# Redesigning a nanobody against a Rhizobium toxin

The target is a type II toxin-antitoxin system RelE/ParE family toxin from Rhizobium.

Target sequence: MRVVLSKSAASWLRKEMQYLQQRSPAAARTFTARIAETRLLLGAHPEAGPVARSLPVPRARTFVSGEYLIDYTIHADHVIIVTIRHGRMRPPDLPIEADPEE

Starting nanobody, numbered sequentially along the chain: QVQLVESGGGLVQPGRSLRLSCAASGYNIGNKLMAWYRQAPGKQRELVASIFSPSSTGYADSVKGRFTISRDNGKNTVYLQMNSLKPEDTAVYYCNVVFSPYWGQGTQVTVSS

Predicted complex (target, then binder):
């Protein structure tokens, strides 16, 4: 199934790419590869992300792609990525105690 | 604590078959997007096959028609049936909960005459 980006998602993607390229070209390449892989996986598995009932878009779904959340909608012959957002930000340089249980 | 353990790799001649297994523990894979990746020496890791519940599957073009991904939720295990193996399939094969940090150690597949 074909995967396309909304105008909002495309604009966000361009800004994130420009930011990463200025700070680390290697990070920008990793991000680009991650987005490309996400599009392939959503195209193959449109229902992989659970329905996100808290979003204002009817029948929107959210797919977790590393530290990003991909909000998208499914249509008859394509998927639209509606927004891309940072989903889980951890404070840098802080020890994290809660991860290993027992 | 999630563990993924790959097995079933080996040295085989071209044209032969192998079946890889990925046994998961500490994590229920039944409703998760699972994938097989491979990495040859000096190359980047690449997506080979993916499976989502219910039985939605995807394949890289280089393996379509030769490889089949499947799962057994009762055994919490994902499989990769590899037929018509070619030297180009030589790599370490990894299973992964897609976009998670949960990786196994991998299993080596070597296709050589």

All structures and outcomes here come from computed predictions of the interface, with no affinity measured.

## V98→P

In the binder's CDR3, V98 only grazes the target's L41 and F63. What happens when it becomes proline?

Predicted affinity rises, and this mutant becomes the best design so far. P98 rests against the target's L41, although binder S56 loses a backbone hydrogen bond to target H45. The proline ring probably fits the helical leucine more closely, and may also stiffen the loop.

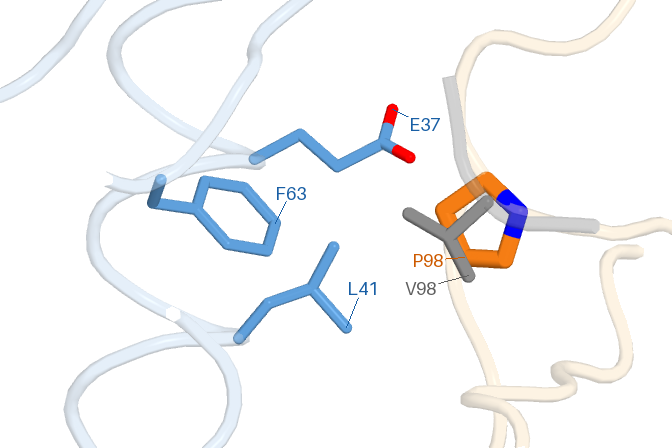
V98→P beside target E37, L41 and F63, with the old side chain gray, the new one orange and target residues blue. These views use one predicted model apiece and draw its polar contacts as dashes; the text goes by what most predictions agree on, which may be fewer bonds.

## S50→D, F52→T, G58→L and F99→A

In CDR2, S50 hydrogen-bonds to target H45, F52 covers target H45, E47 and A48, and G58 skims target A44 and H45. CDR3's F99 lies across the target's R34, E37, T38, L41, F63 and S65. How does replacing all four affect binding?

The mutant is expected to be a much weaker binder and is set aside. It cannot be placed reliably on the target. Removing both aromatic rings plausibly costs much nonpolar contact, but no single replacement can be blamed.

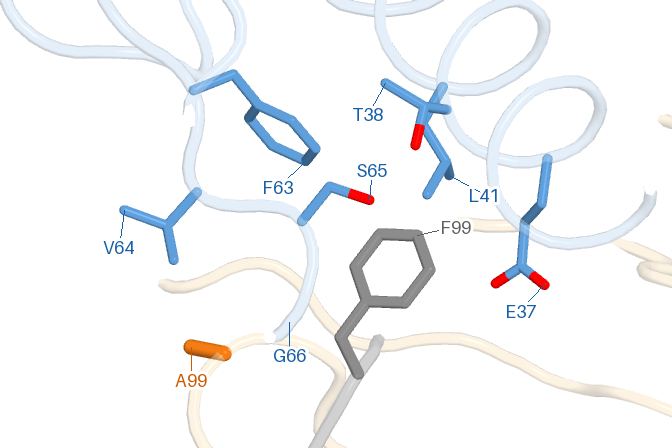
F99→A near target E37, L41 and F63, with the mutant overlaid on the earlier design's pose.

## S50→D, I51→Y, F52→Y and F99→Y

Binder S50, I51 and F52 all meet target H45, I51 only faintly, while F99 spans the target's helix and strand. What follows from an aspartate and three tyrosines?

Predicted affinity falls sharply, so the V98→P design stays. No trustworthy complex emerges. Rings remain at 52 and 99, but the added charge, hydroxyls or bulk could each be hard to accommodate.

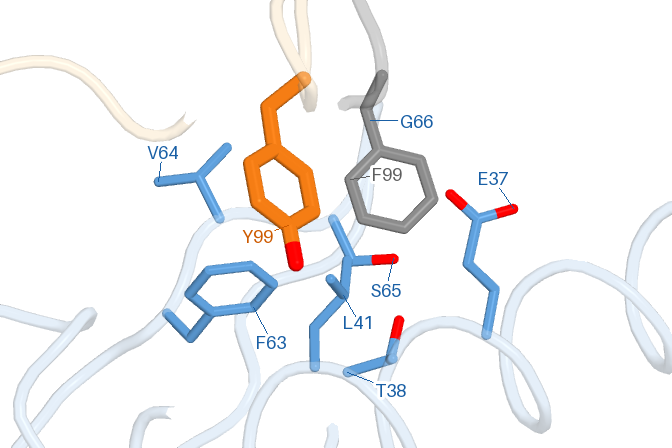
F99→Y near target E37, T38 and F63, with the mutant superimposed on the earlier design's pose.

## F52→Y, S56→Y, P98→V and F99→V

Binder S56 hydrogen-bonds to target H45 and the backbone of target A44, and F52 lies against the same loop. P98 and F99 share target L41. What if the CDR2 pair become tyrosines and the CDR3 pair valines?

The combination is computed to be strongly unfavorable and is dropped. Its binding position is uncertain. Tyrosine probably cannot reproduce serine's short-range bonds, and valine has less reach than phenylalanine, though these effects cannot be separated.

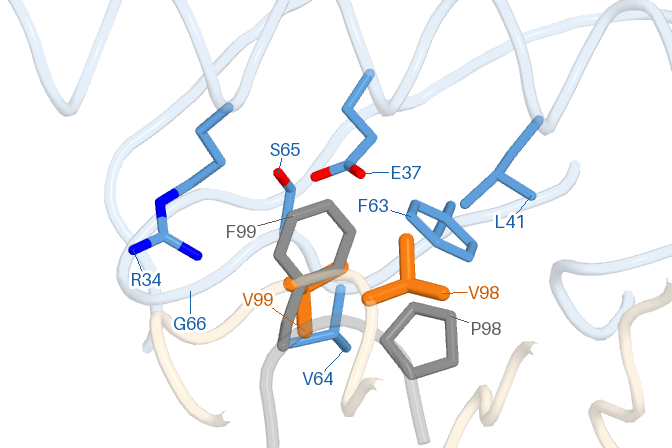
F99→V and P98→V with target R34, E37, L41 and F63.

## S50→N, S56→L, G58→L and F99→M

Binder S50 and S56 both hydrogen-bond to target H45, with G58 just brushing it, and F99 covers the surface around target L41. How do longer CDR2 side chains fare alongside a flexible methionine?

A far weaker binder is expected, and the best design so far is unchanged. The model finds no dependable arrangement. Leucine cannot hydrogen-bond through its side chain and methionine lacks a flat ring, either of which might contribute.

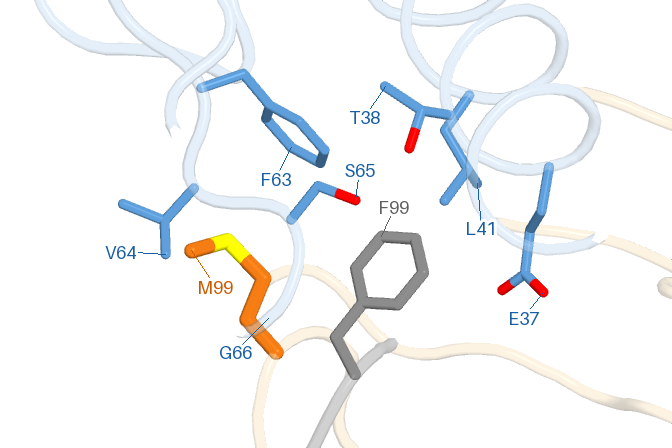
F99→M near target L41, F63 and S65, with the mutant placed on the earlier design's pose.

## K32→A, S53→G, S55→T and P98→V

Binder K32 in CDR1 and S53 and S55 in CDR2 make no lasting contact with the target, while P98 touches target L41. What does changing these four do?

Predicted affinity drops steeply, and the mutant is discarded. V98 hardly reaches target L41 and F63, and the other three still make no stable contact. Binder F99 loses target R34 and E37 and picks up V64, while binder Q44 gains a hydrogen bond to target T30. This suggests that the nanobody has shifted, perhaps because its loops have changed shape.

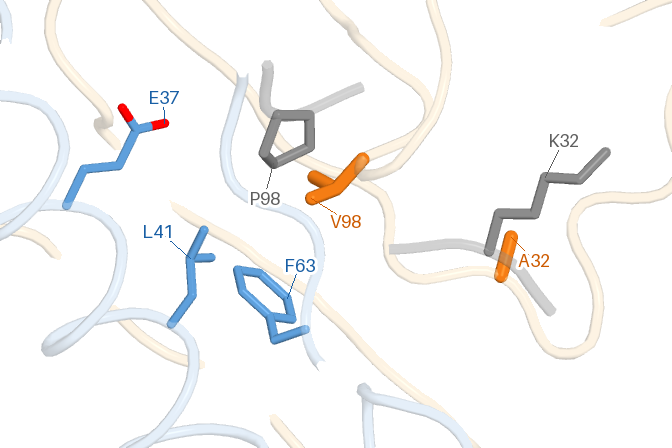
P98→V and K32→A with target E37, L41 and F63.

## F52→Y, T57→A, P98→I and F99→L

Binder F52 lies on the target's H45 loop, T57 lightly touches target A44 and H45, and P98 and F99 meet target L41. What comes of these mostly hydrophobic replacements?

They are computed to be very unfavorable and are not kept. No reliable pose is found. Isoleucine and leucine keep CDR3 nonpolar, so shape may matter too, although the CDR2 replacements could equally be responsible.

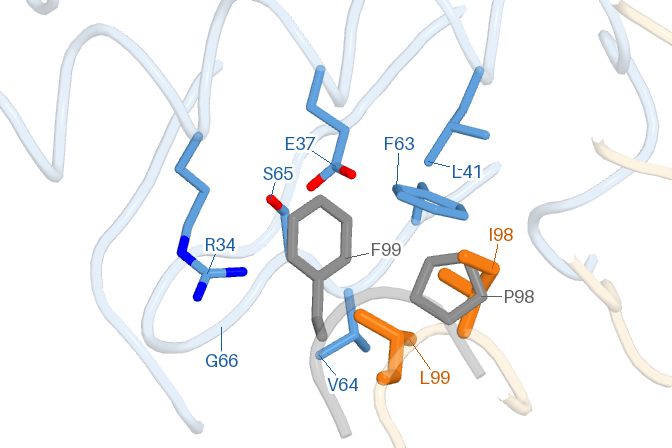
F99→L and P98→I beside target R34, E37, L41 and F63.

## S50→I, F52→T, T57→L and G58→Q

Binder S50 and F52 engage target H45, while T57 and G58 sit at the fringe of target A44 and H45. What happens when only CDR2 is altered?

This mutant is expected to bind much more weakly, leaving the V98→P design in place. Its placement is unresolved. Losing the serine hydroxyl and the phenyl ring together may leave target H45 poorly held, even with CDR3 intact.

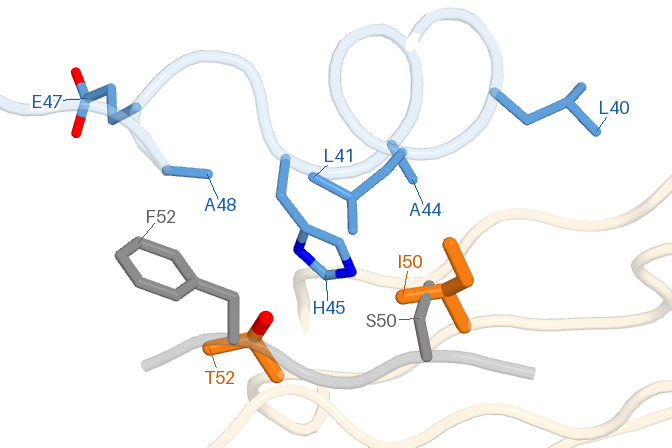
S50→I and F52→T near target A44, H45, E47 and A48.

## F99→Y

Binder F99 contacts the target's helical R34, E37, T38 and L41, and its strand residues F63 and S65. What does adding just a hydroxyl do?

Predicted affinity falls, so phenylalanine stays. Y99 hydrogen-bonds to target E37 and T38 and reaches G66, but no longer nestles against T38. The new bonds may not repay the cost of stripping water from these polar groups.

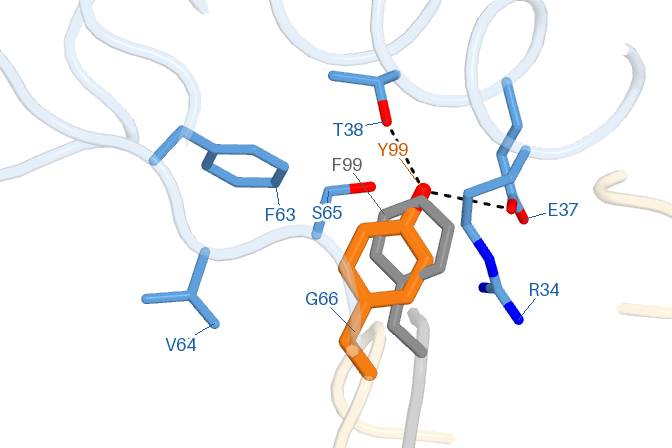
F99→Y among target R34, E37, T38, F63 and S65.

## F52→L

The ring of binder F52 touches H45, E47 and A48 in a target loop. How does a smaller, aliphatic side chain compare?

The mutant is expected to be a stronger binder and is now the best design so far. L52 keeps target H45 and A48 but gives up E47, and binder S56 regains its backbone hydrogen bond to H45. Leucine seems to supply enough nonpolar contact while letting CDR2 settle.

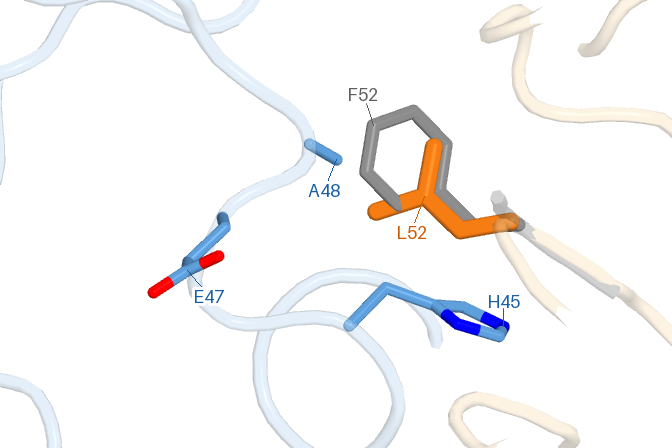
F52→L beside target H45, E47 and A48.

## L52→Y

Binder L52 now sits against target H45 and A48. What is the effect of a longer ring with a polar tip?

The replacement is computed to be unfavorable, and leucine is retained. Y52 touches target H45, E47 and A48 and hydrogen-bonds to the E47 backbone. These added contacts do not explain the decline, though partly burying the hydroxyl may carry a cost.

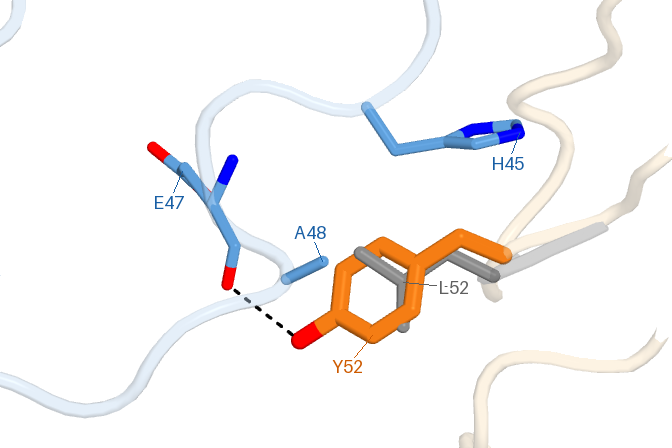
L52→Y beside target H45, E47 and A48.

## L33→F, L52→F, S53→T and F99→S

CDR1's L33 contacts target L41, H45 and F63. Binder L52 meets target H45 and A48, S53 has no regular partner, and F99 bridges helix and strand. What if rings appear at 33 and 52 as the one at 99 goes?

Predicted affinity falls a long way, and the mutant is not carried forward. F33 adds target A48, F52 adds target E47, and binder L47 picks up target E37, while T53 stays uninvolved. Binder S56 loses its backbone bond to target H45, and S99 only hydrogen-bonds to the target's V64 backbone. Losing the broad F99 contact is a likely cause, though it is not isolated.

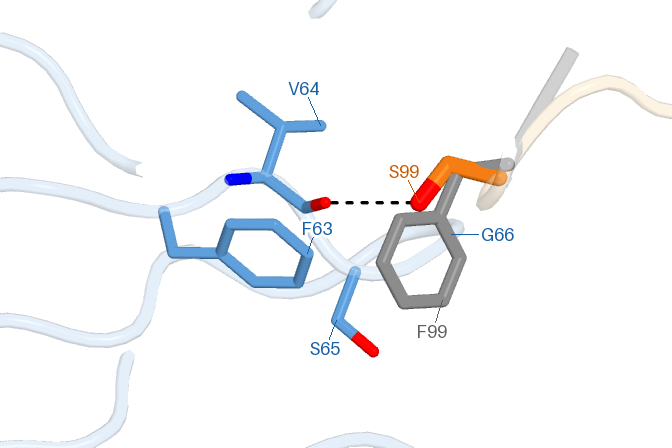
F99→S near target F63, V64, S65 and G66, with the old binder overlaid on the new pose.

## P98→V

Binder P98 leans on target L41. What does restoring valine alone do, now that leucine occupies 52?

A weaker binder is expected, so proline remains. V98 makes only glancing contact with target L41. This mirrors the first mutant and supports the idea that proline seats CDR3 better against the helix.

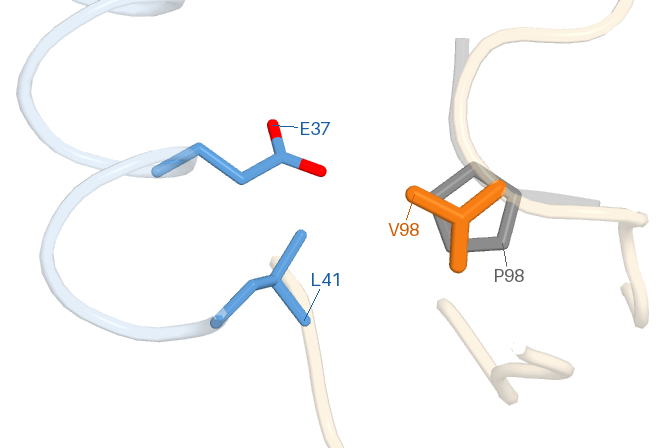
P98→V beside target E37 and L41.

## Y27→V, L52→F, G58→Q and S100→T

Binder Y27 in CDR1 and S100 in CDR3 have no persistent target contacts. L52 touches target H45 and A48, and G58 scarcely meets target A44 and H45. How do these four replacements fare together?

Predicted affinity rises, making this the best design so far. Q58 lies against the target's helical L40 and A44, F52 regains target E47, and binder L33 reaches target A48. Binder S50 loses its close fit against target H45 but keeps the hydrogen bond, and V27 and T100 stay clear of the interface. Glutamine plausibly fills space that glycine left empty, but the gain belongs to the whole set.

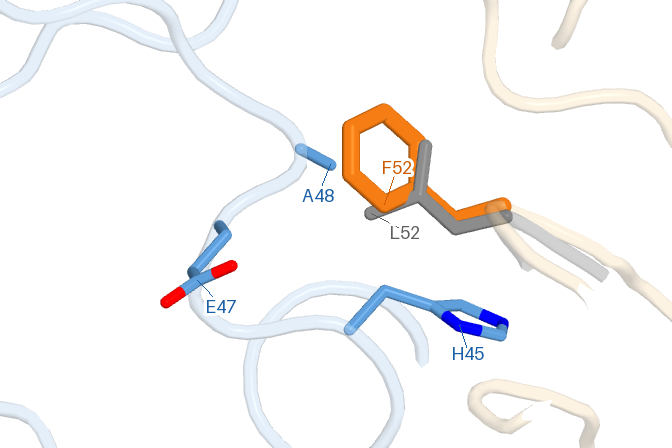
L52→F beside target H45, E47 and A48.

## L33→M, I51→L, S56→H and F99→Y

Binder L33 touches target L41, H45, A48 and F63, and I51 skims H45. Binder S56 bonds to target A44 and H45, and F99 spans helix and strand. What results from changing all three CDRs this way?

The set is computed to be highly unfavorable and is rejected. No credible pose is obtained. F99→Y was unfavorable alone in an earlier design, and histidine may be too large for the serine's niche.

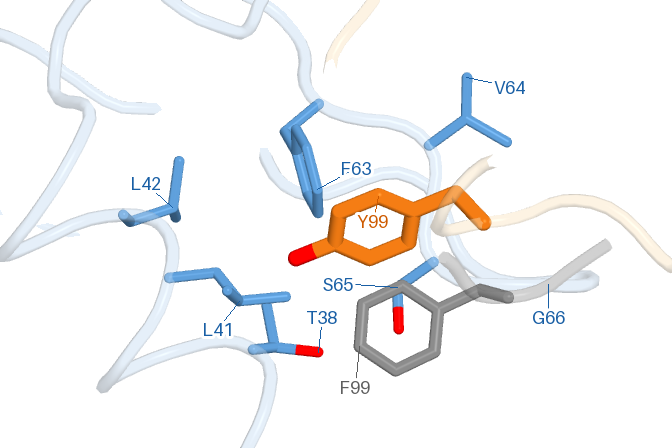
F99→Y near target T38, L41 and F63, with the mutant laid over the earlier design's pose.

## F52→T

Binder F52 again covers target H45, E47 and A48. What about a small polar residue here?

Predicted affinity falls greatly, so F52 is kept. T52 touches and hydrogen-bonds to target H45, and binder S50 moves back against that histidine, but 52 no longer reaches E47 or A48. Since leucine served well, the missing ingredient is probably nonpolar reach toward A48 rather than aromaticity.

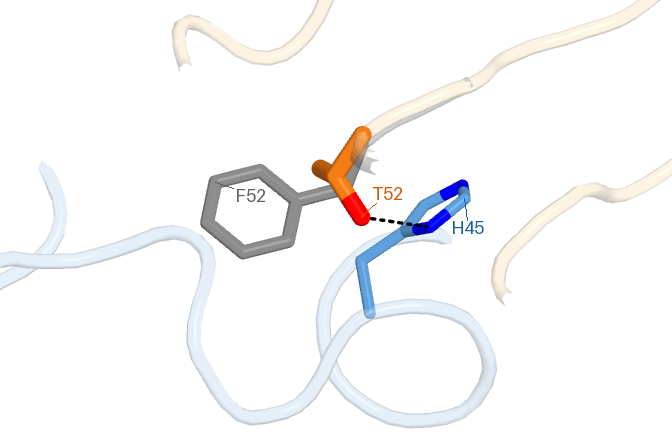
F52→T beside target H45, with the old binder superimposed on the new pose.

## L33→Y

Binder L33 sits among target L41, H45, A48 and F63. How does tyrosine suit this spot?

The mutant is expected to be a far weaker binder and is not adopted. It has no well-defined pose, so the reason is uncertain. A bulky, hydroxyl-tipped ring may fit poorly in this largely nonpolar space.

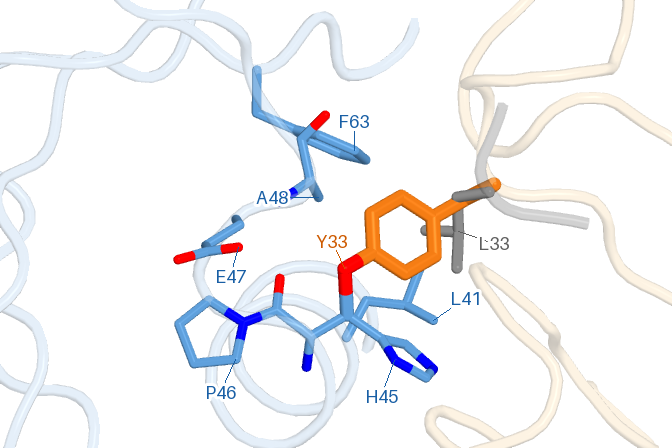
L33→Y with target L41, H45, A48 and F63.

## What the predictions favor

The best design overall carries Y27→V, G58→Q, V98→P and S100→T, with position 52 back at phenylalanine. It has a confidently modelled interface and is expected to be a much stronger binder than the starting nanobody.

Final sequence: QVQLVESGGGLVQPGRSLRLSCAASGVNIGNKLMAWYRQAPGKQRELVASIFSPSSTQYADSVKGRFTISRDNGKNTVYLQMNSLKPEDTAVYYCNVPFTPYWGQGTQVTVSS

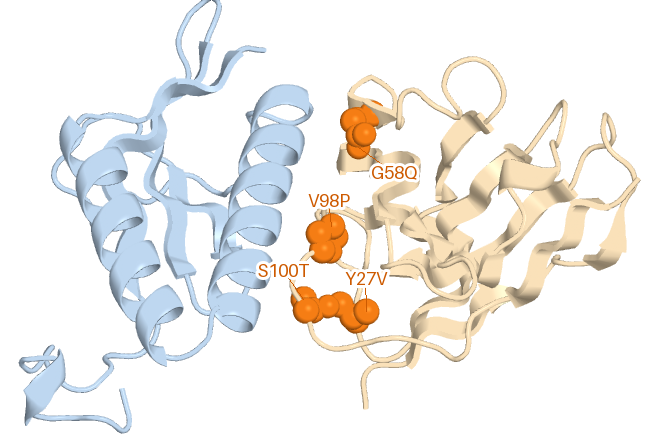
The final complex, with the target pale blue, the binder pale orange and side chains that differ from the start as orange spheres.

On the target's helix and strand, around L41 and F63, the predictions favor nonpolar binder residues of the right shape: leucine at 33, proline at 98 and phenylalanine at 99. In the binder's framework, Y37 hydrogen-bonds to target E37 and L47 rests against it, though neither was varied.

At the target's H45 loop, they favor leucine or phenylalanine at binder 52, long enough to reach target A48. Binder S50 and S56 supply hydrogen bonds to H45, and Q58 adds contact with target L40 and A44, but these three positions were changed only in combinations.

The replacements to avoid are tyrosine at binder 33, 52 or 99, threonine at 52 and valine at 98. Against this target, a new side-chain hydrogen bond at 52 or 99 is not predicted to make up for a well-fitted nonpolar residue.